Scientist: The binder is a nanobody covering a surface of helices, strands and loops, part charged and part hydrophobic, on the [ribosomal protein bS18]-alanine N-acetyltransferase from Hungatella.

The target sequence is: MLREMIPETDMDCVAEMETQCFSDPWTPEMILDSHRTGLDTWLILEEEDEASGYCVFRTIAGEAELLRIGVRPPLRGLGYGKKLMDGVVENSRKNGVTAITLEVREGNTPARSLYKSYGFKEECLRSDYYRDPKEDAVIMWNREISNIYH

The starting nanobody is: AVQLQASGGGFVQPGGSLRLSCAASGFTASSYIIGWFRQAPGKEREFVSAIRWGDGQTYYADSVKGRFTISRDNSKNTVYLQMNSLRAEDTATYYCAAWARPGSGLPPGYYYWGQGTQVTVSS

This is the structural model for those sequences.
Amino acid sequence: MLREMIPETDMDCVAEMETQCFSDPWTPEMILDSHRTGLDTWLILEEEDEASGYCVFRTIAGEAELLRIGVRPPLRGLGYGKKLMDGVVENSRKNGVTAITLEVREGNTPARSLYKSYGFKEECLRSDYYRDPKEDAVIMWNREISNIYH
Amino acid sequence: AVQLQASGGGFVQPGGSLRLSCAASGFTASSYIIGWFRQAPGKEREFVSAIRWGDGQTYYADSVKGRFTISRDNSKNTVYLQMNSLRAEDTATYYCAAWARPGSGLPPGYYYWGQGTQVTVSS
């Protein structure tokens, strides 16, 4: 079940998932600042009353950027990334978004395959974009959000 | 480190004008977006306007379209918000913010904030 984050009650949970998923986690202050802009949508995936993953995306004038997507490491491989992407796409369509972009580690073959299944296309490569370890990023776009098939 | 210095706030009568400035430093020539948010007491912070550095694309909240104009000065690395036809409901602390776009070579994901500048519109 996907739902929007409620900072007053969800901050500890989201901050924990950030630490579990990323070597450079966003701080609670950064998460709160993001939410307060009104441009950033935070979704939490709950399964059996337990938060299993989350994502955040930023929307300006009909274009969105997927900023973070994370699934708790023990719960990976269960289709939760797909459920999160479904939420990104449905929310984006509902709000009139026509294009979504994202960045992904070049070596993250599972994530790249997932995004391609949502109609994202690889458009460019950015050298040494990521740290810990250093890695290139693949920049992907879906410019036809209204026509996405799963 | 990215640093943003907002200025140009003040007291003005309804129908008046102000120009806010946001001087940016610590950015490389890579692409970024600079924008303005505002927050009135007891209200949530809201988006006002933004400009995409690389191609100059501008964005406006519906509440300010036609009255506010965002622009940039390449020689000064500065973004301006020209606010015309000001109303009492424009009274707020205005914050400049910056973030990197995808593909910029900078870490994406969260906002860099400047200090706020107060705009007060009152008779």

What holds them together?

Colleague: The structures are predictions, and every change in binding comes from a computational model's assessment of them, not from measurement. Numbering runs sequentially along each chain, with no antibody scheme.

In the binder's CDR3 loop, Trp99 and Tyr111 both meet target Arg58, while the backbone hydrogen-bonds to target Arg58, Glu103, Arg126 and Tyr129. In CDR2, Arg52 forms a salt bridge with target Glu63, and Tyr59 rests on target Ile60 and Ala61. Framework Phe37 and Phe47 cover target Leu39.

Scientist: What does G105A/Y111M in CDR3 do?

Colleague: Computed binding goes down. Methionine keeps Tyr111's packing against target Thr37 and Arg58 but loses its hydrogen bonds to Asp40 and Arg58. Ala105 loses glycine's faint contact with target Tyr129, and binder Phe47 and Trp99 lose some packing. The missing hydroxyl is a plausible cause, though either edit could contribute.

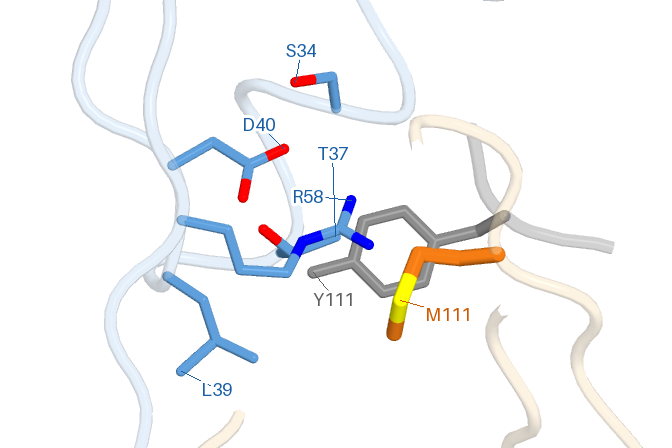
Y111M, with the old side chain gray, the new one orange, and target residues including Thr37, Asp40 and Arg58 blue. These views use one predicted model apiece and draw its polar contacts as dashes; the text goes by what most predictions agree on, which may be fewer bonds.

Scientist: And W99I, early in that loop?

Colleague: It is a far poorer predicted binder. Trp99 lies against target Arg58 and Ile60, whereas the isoleucine design has no reliable placement. A smaller, branched side chain probably cannot replace that broad aromatic face.

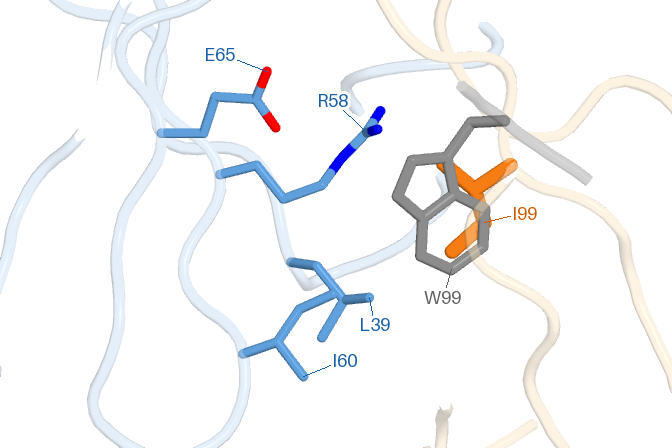
W99I beside target Leu39, Arg58, Ile60 and Glu65.

Scientist: What about P102V/G103L/Y110P?

Colleague: Predicted binding is greatly reduced. Originally, Pro102 sits against target Glu65 and Glu103, Gly103's backbone bonds to target Glu103 and Arg126, and Tyr110 covers target Met30. The new arrangement is uncertain. Leucine might crowd the loop, or the new proline distort it, but these effects cannot be separated.

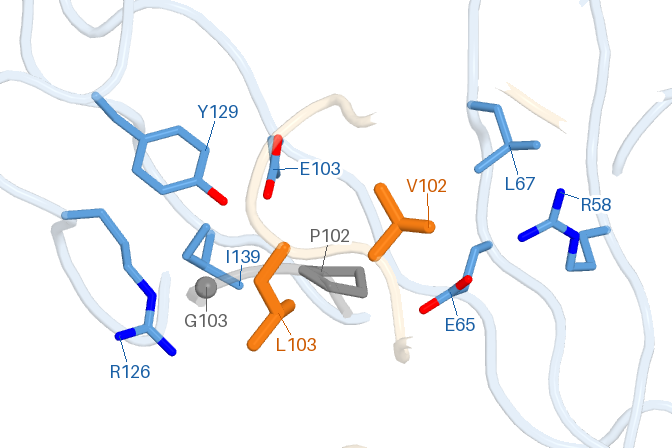
P102V/G103L near target Glu65, Glu103, Arg126 and Tyr129.

Scientist: How does G109D fare?

Colleague: Computed binding drops sharply. Gly109 hydrogen-bonds to target Arg58 through its backbone, and with aspartate no dependable complex emerges. Although an acid near arginine sounds attractive, this part of CDR3 may need glycine's small size or flexibility.

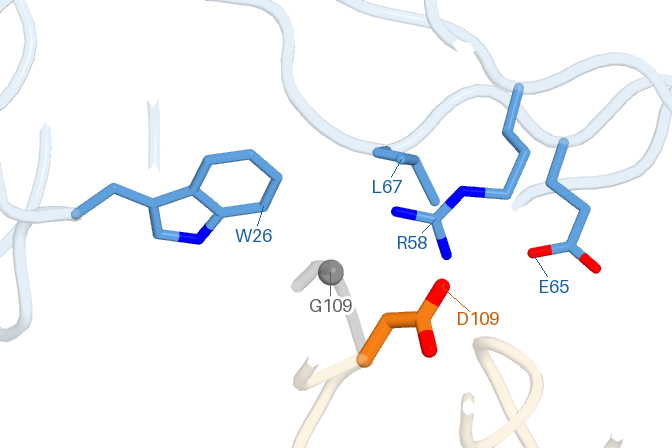
G109D laid onto the earlier design's pose, near target Trp26, Arg58, Glu65 and Leu67.

Scientist: And G109Y/Y111N?

Colleague: That design is a poorer predicted binder. Tyr109 only grazes target Arg58, losing the backbone bond. Asn111 still bonds to that arginine but lacks tyrosine's packing and its bond to target Asp40. The binder shifts, trading several contacts and gaining a backbone bond from its Pro108 to target Arg58, which apparently does not compensate.

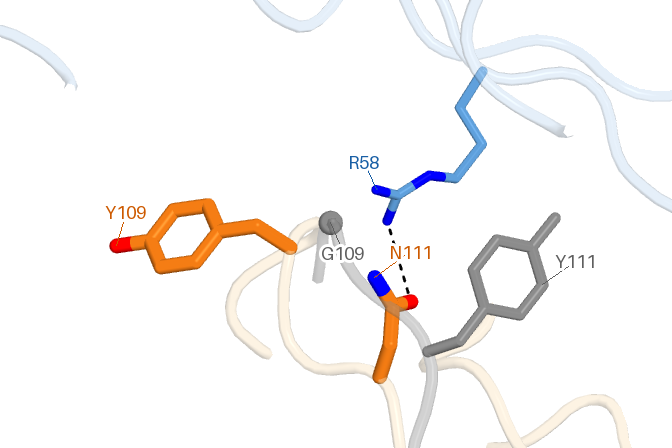
G109Y/Y111N beside target Arg58, with the old binder laid onto the new pose.

Scientist: What happens with R101S?

Colleague: Predicted binding is improved, and this replaces the start as the working design. In CDR3, Arg101 only brushes target Glu65 and Glu103, and serine just brushes Glu65. The gains lie elsewhere: binder Trp99 now meets target Leu39, and Pro108 meets target Leu67. Removing a bulky, little-used side chain may let the loop settle.

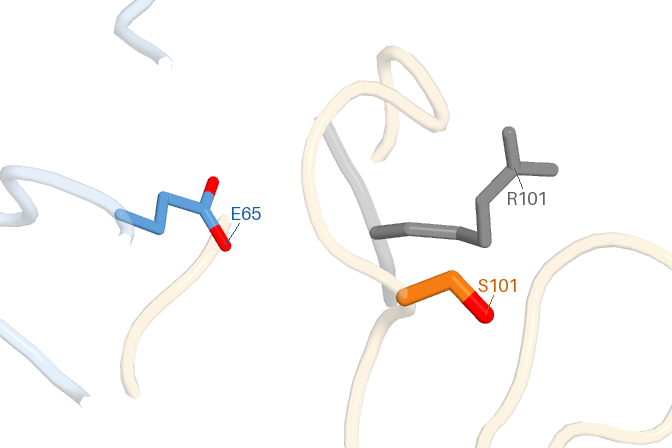
R101S beside target Glu65.

Scientist: With Ser101 in place, what does P107M do?

Colleague: Predicted binding is essentially unchanged, so Pro107 stays. Either residue makes only glancing contact with target Tyr129, suggesting that this CDR3 side chain contributes little.

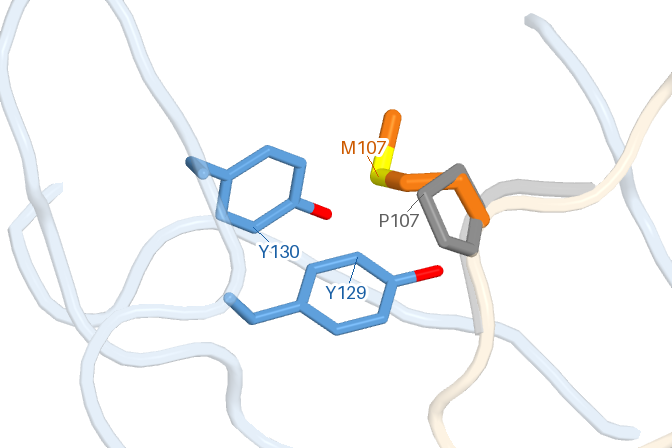
P107M near target Tyr129 and Tyr130.

Scientist: And Y111Q?

Colleague: Computed binding falls steeply. In the working design, Tyr111 fits against target Ser34, Thr37, Asp40 and Arg58, hydrogen-bonding to all but the serine. The glutamine design cannot be placed with confidence. Polarity without the ring seems insufficient here.

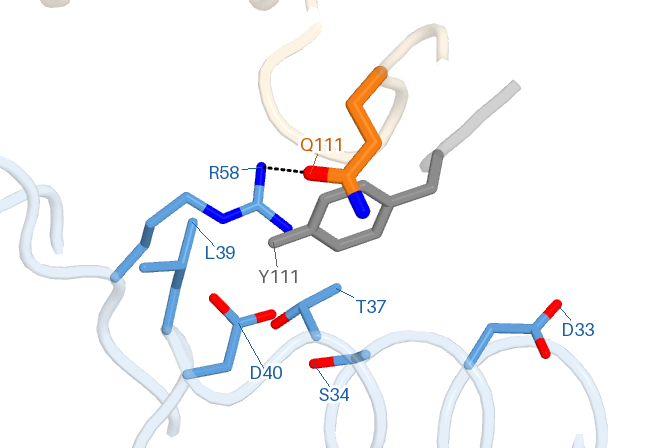
Y111Q among target Ser34, Thr37, Asp40 and Arg58.

Scientist: How about W99N?

Colleague: It makes a much poorer predicted binder. Trp99 now spans target Leu39, Arg58 and Ile60, and asparagine leaves the binding geometry unresolved. Since both hydrophobic isoleucine and polar asparagine fall short, tryptophan's size and flat shape probably matter.

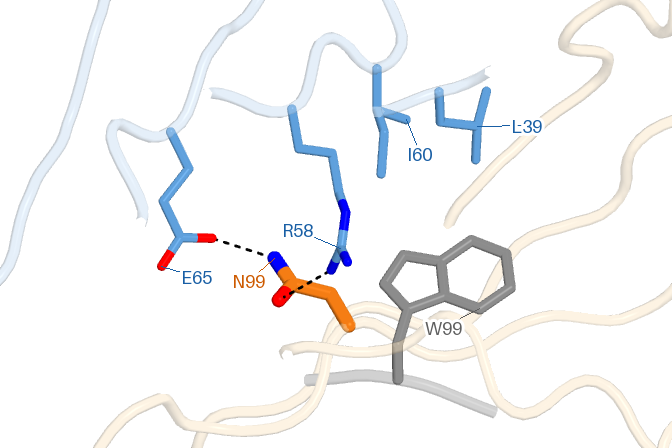
W99N beside target Leu39, Arg58, Ile60 and Glu65.

Scientist: What does Y111S give?

Colleague: A large reduction in predicted binding. Serine merely skims target Asp33 and Thr37, without tyrosine's packing or its bonds to Thr37, Asp40 and Arg58. Other contacts come and go, including a lost bond from binder Leu106 to target Tyr129. Serine has a hydroxyl but presumably lacks the reach to use it.

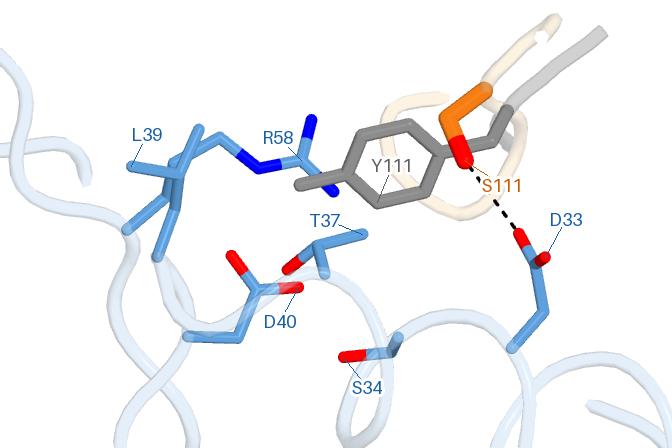
Y111S near target Asp33, Thr37, Asp40 and Arg58.

Scientist: And G105N/Y110H/Y111R?

Colleague: Computed binding goes far down. The edits replace lightly engaged Gly105, Tyr110 on target Met30, and the closely fitted Tyr111, and the new contacts are too uncertain to read. Arg111 could be repelled by target Arg58, although the other edits may share the blame.

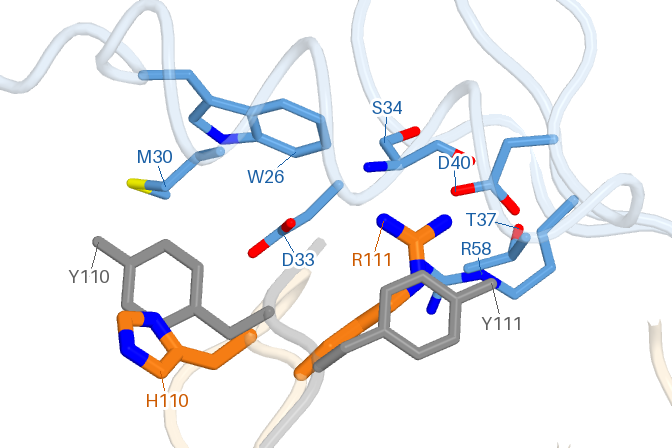
Y110H/Y111R laid onto the earlier design's pose, near target Met30, Thr37, Asp40 and Arg58.

Scientist: What about G105Q alone?

Colleague: Predicted binding stays about level, and Gly105 is retained. Glycine lightly touches target Glu103, Arg126, Tyr129 and Ile139, while glutamine leans on Arg126. Target Ile60 also exchanges contact with binder Trp99 for Phe47. There seems to be room at 105, with little reward for this way of filling it.

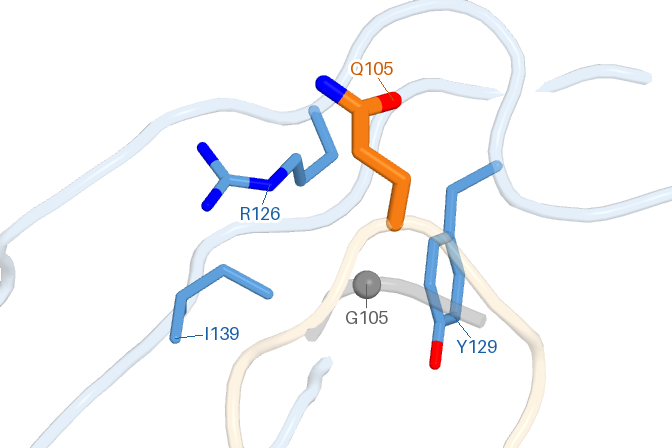
G105Q beside target Arg126, Tyr129 and Ile139.

Scientist: How does G103S/G105L/Y111E compare?

Colleague: It is a far poorer predicted binder, with no trustworthy placement. Both Gly103, whose backbone bonds to target Arg126, and Tyr111 are replaced. Glutamate removes the ring and could bring negative charge near target Asp40, but its share of the loss is not isolated.

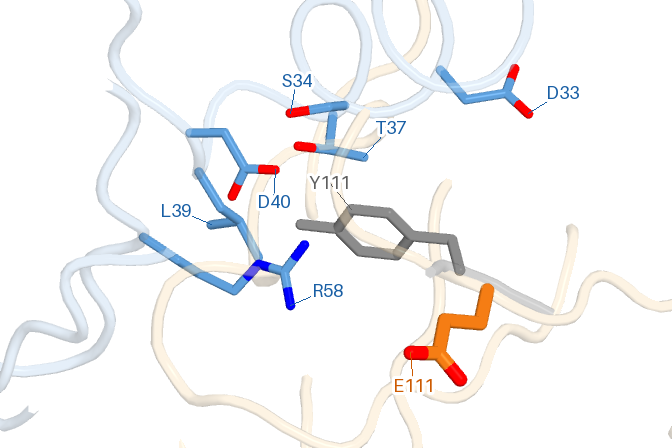
Y111E laid onto the earlier design's pose, near target Asp33, Thr37, Asp40 and Arg58.

Scientist: And S101P/P102V/P108Q?

Colleague: Computed binding goes up, and all three edits enter the working design. Pro101, like serine, hardly contacts target Glu65. Where Pro102 has only light contacts, Val102 nestles against target Glu65, Thr101, Leu102 and Glu103 and makes a backbone bond to Glu65, plausibly using the amide hydrogen that proline lacks.

Gln108, replacing the proline on target Leu67, bonds to target Glu103 and, through its backbone, Arg58. Binder Gly103 gains bonds to target Glu103 and Tyr129, and Gly105 also bonds to that tyrosine. Binder Leu106 and Tyr111 lose their bonds to target Tyr129 and Thr37, respectively. No single edit can take the credit.

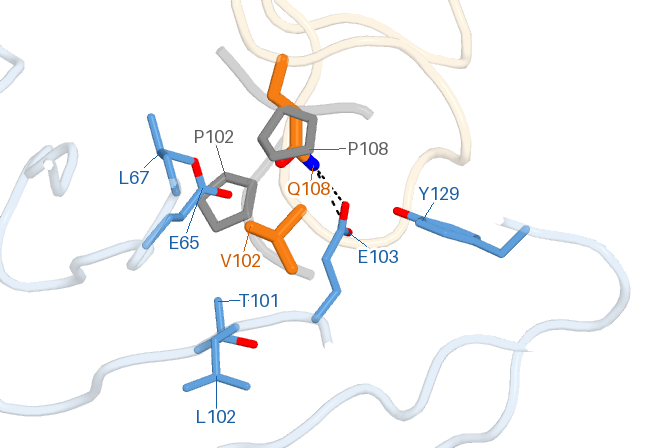
P102V/P108Q among target Glu65, Leu67, Thr101, Leu102 and Glu103.

Scientist: What does G103E do in that loop?

Colleague: Predicted binding is sharply reduced. The binder's new glutamate keeps the backbone bond to target Arg126 and both packs against and bonds to target Trp141. However, glycine's bonds to target Glu103 and Tyr129 disappear, as do the backbone bonds from binder Gly105 and Gln108. Added bulk and charge near an acidic patch probably disturb the loop.

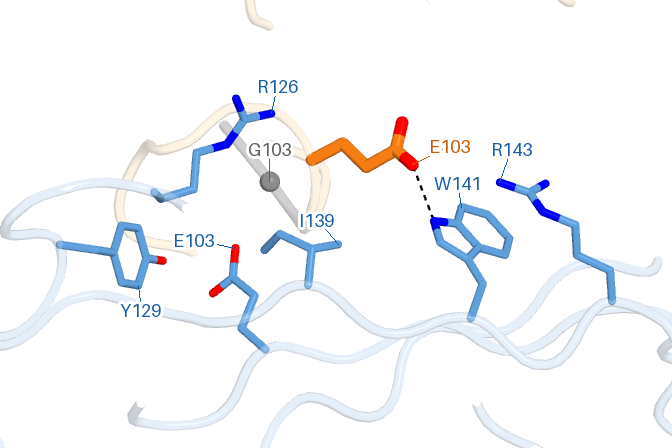
Binder edit G103E near target Glu103, Arg126, Tyr129 and Trp141.

Scientist: And Q57K/Y110K?

Colleague: This is a better predicted binder, so both edits are kept. In CDR2, Gln57 has no consistent target contact, whereas Lys57 forms a salt bridge with target Glu63. In CDR3, Lys110 only grazes target Met30, where tyrosine packs. The salt bridge is the likelier explanation, but neither edit appears alone.

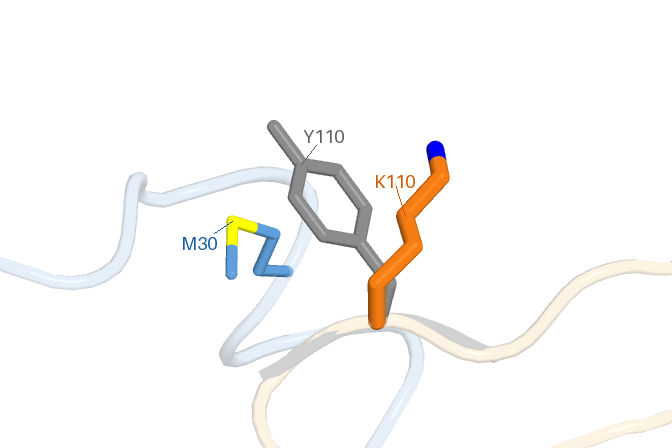
Y110K beside target Met30.

Scientist: Which design is best overall?

Colleague: That last one, which carries Q57K/R101P/P102V/P108Q/Y110K relative to the start. Its computed binding is far higher than the start's, and its interface is confidently predicted.

Its sequence is: AVQLQASGGGFVQPGGSLRLSCAASGFTASSYIIGWFRQAPGKEREFVSAIRWGDGKTYYADSVKGRFTISRDNSKNTVYLQMNSLRAEDTATYYCAAWAPVGSGLPQGKYYWGQGTQVTVSS

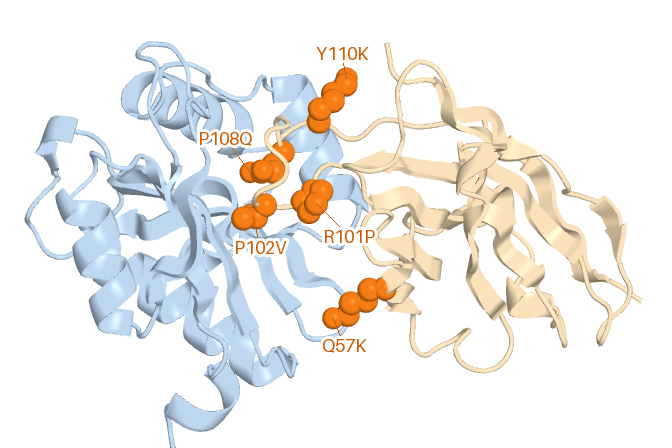
The whole final complex, with the target pale blue, the binder pale orange, and side chains that differ from the start as orange spheres.

Scientist: So what does this target want from a binder?

Colleague: The predictions favor large aromatics around target Arg58: tryptophan at binder position 99, reaching target Leu39 and Ile60, and tyrosine at 111, combining packing with hydrogen bonds to target Asp40 and Arg58. Binder Phe37, Phe47, Tyr59 and Trp113 add surrounding contacts, though no edit probes them.

At the target's acidic residues, they favor hydrogen-bond donors and well-placed positive charge. That means binder Val102 and Gln108, together with Pro101, at target Glu65 and Glu103, and binder Lys57, introduced with Lys110, at target Glu63.

They also favor keeping glycine at binder positions 103 and 109, while 105 tolerates glutamine and 107 methionine. They argue against acids at 103 or 109, and against giving up the ring at either 99 or 111.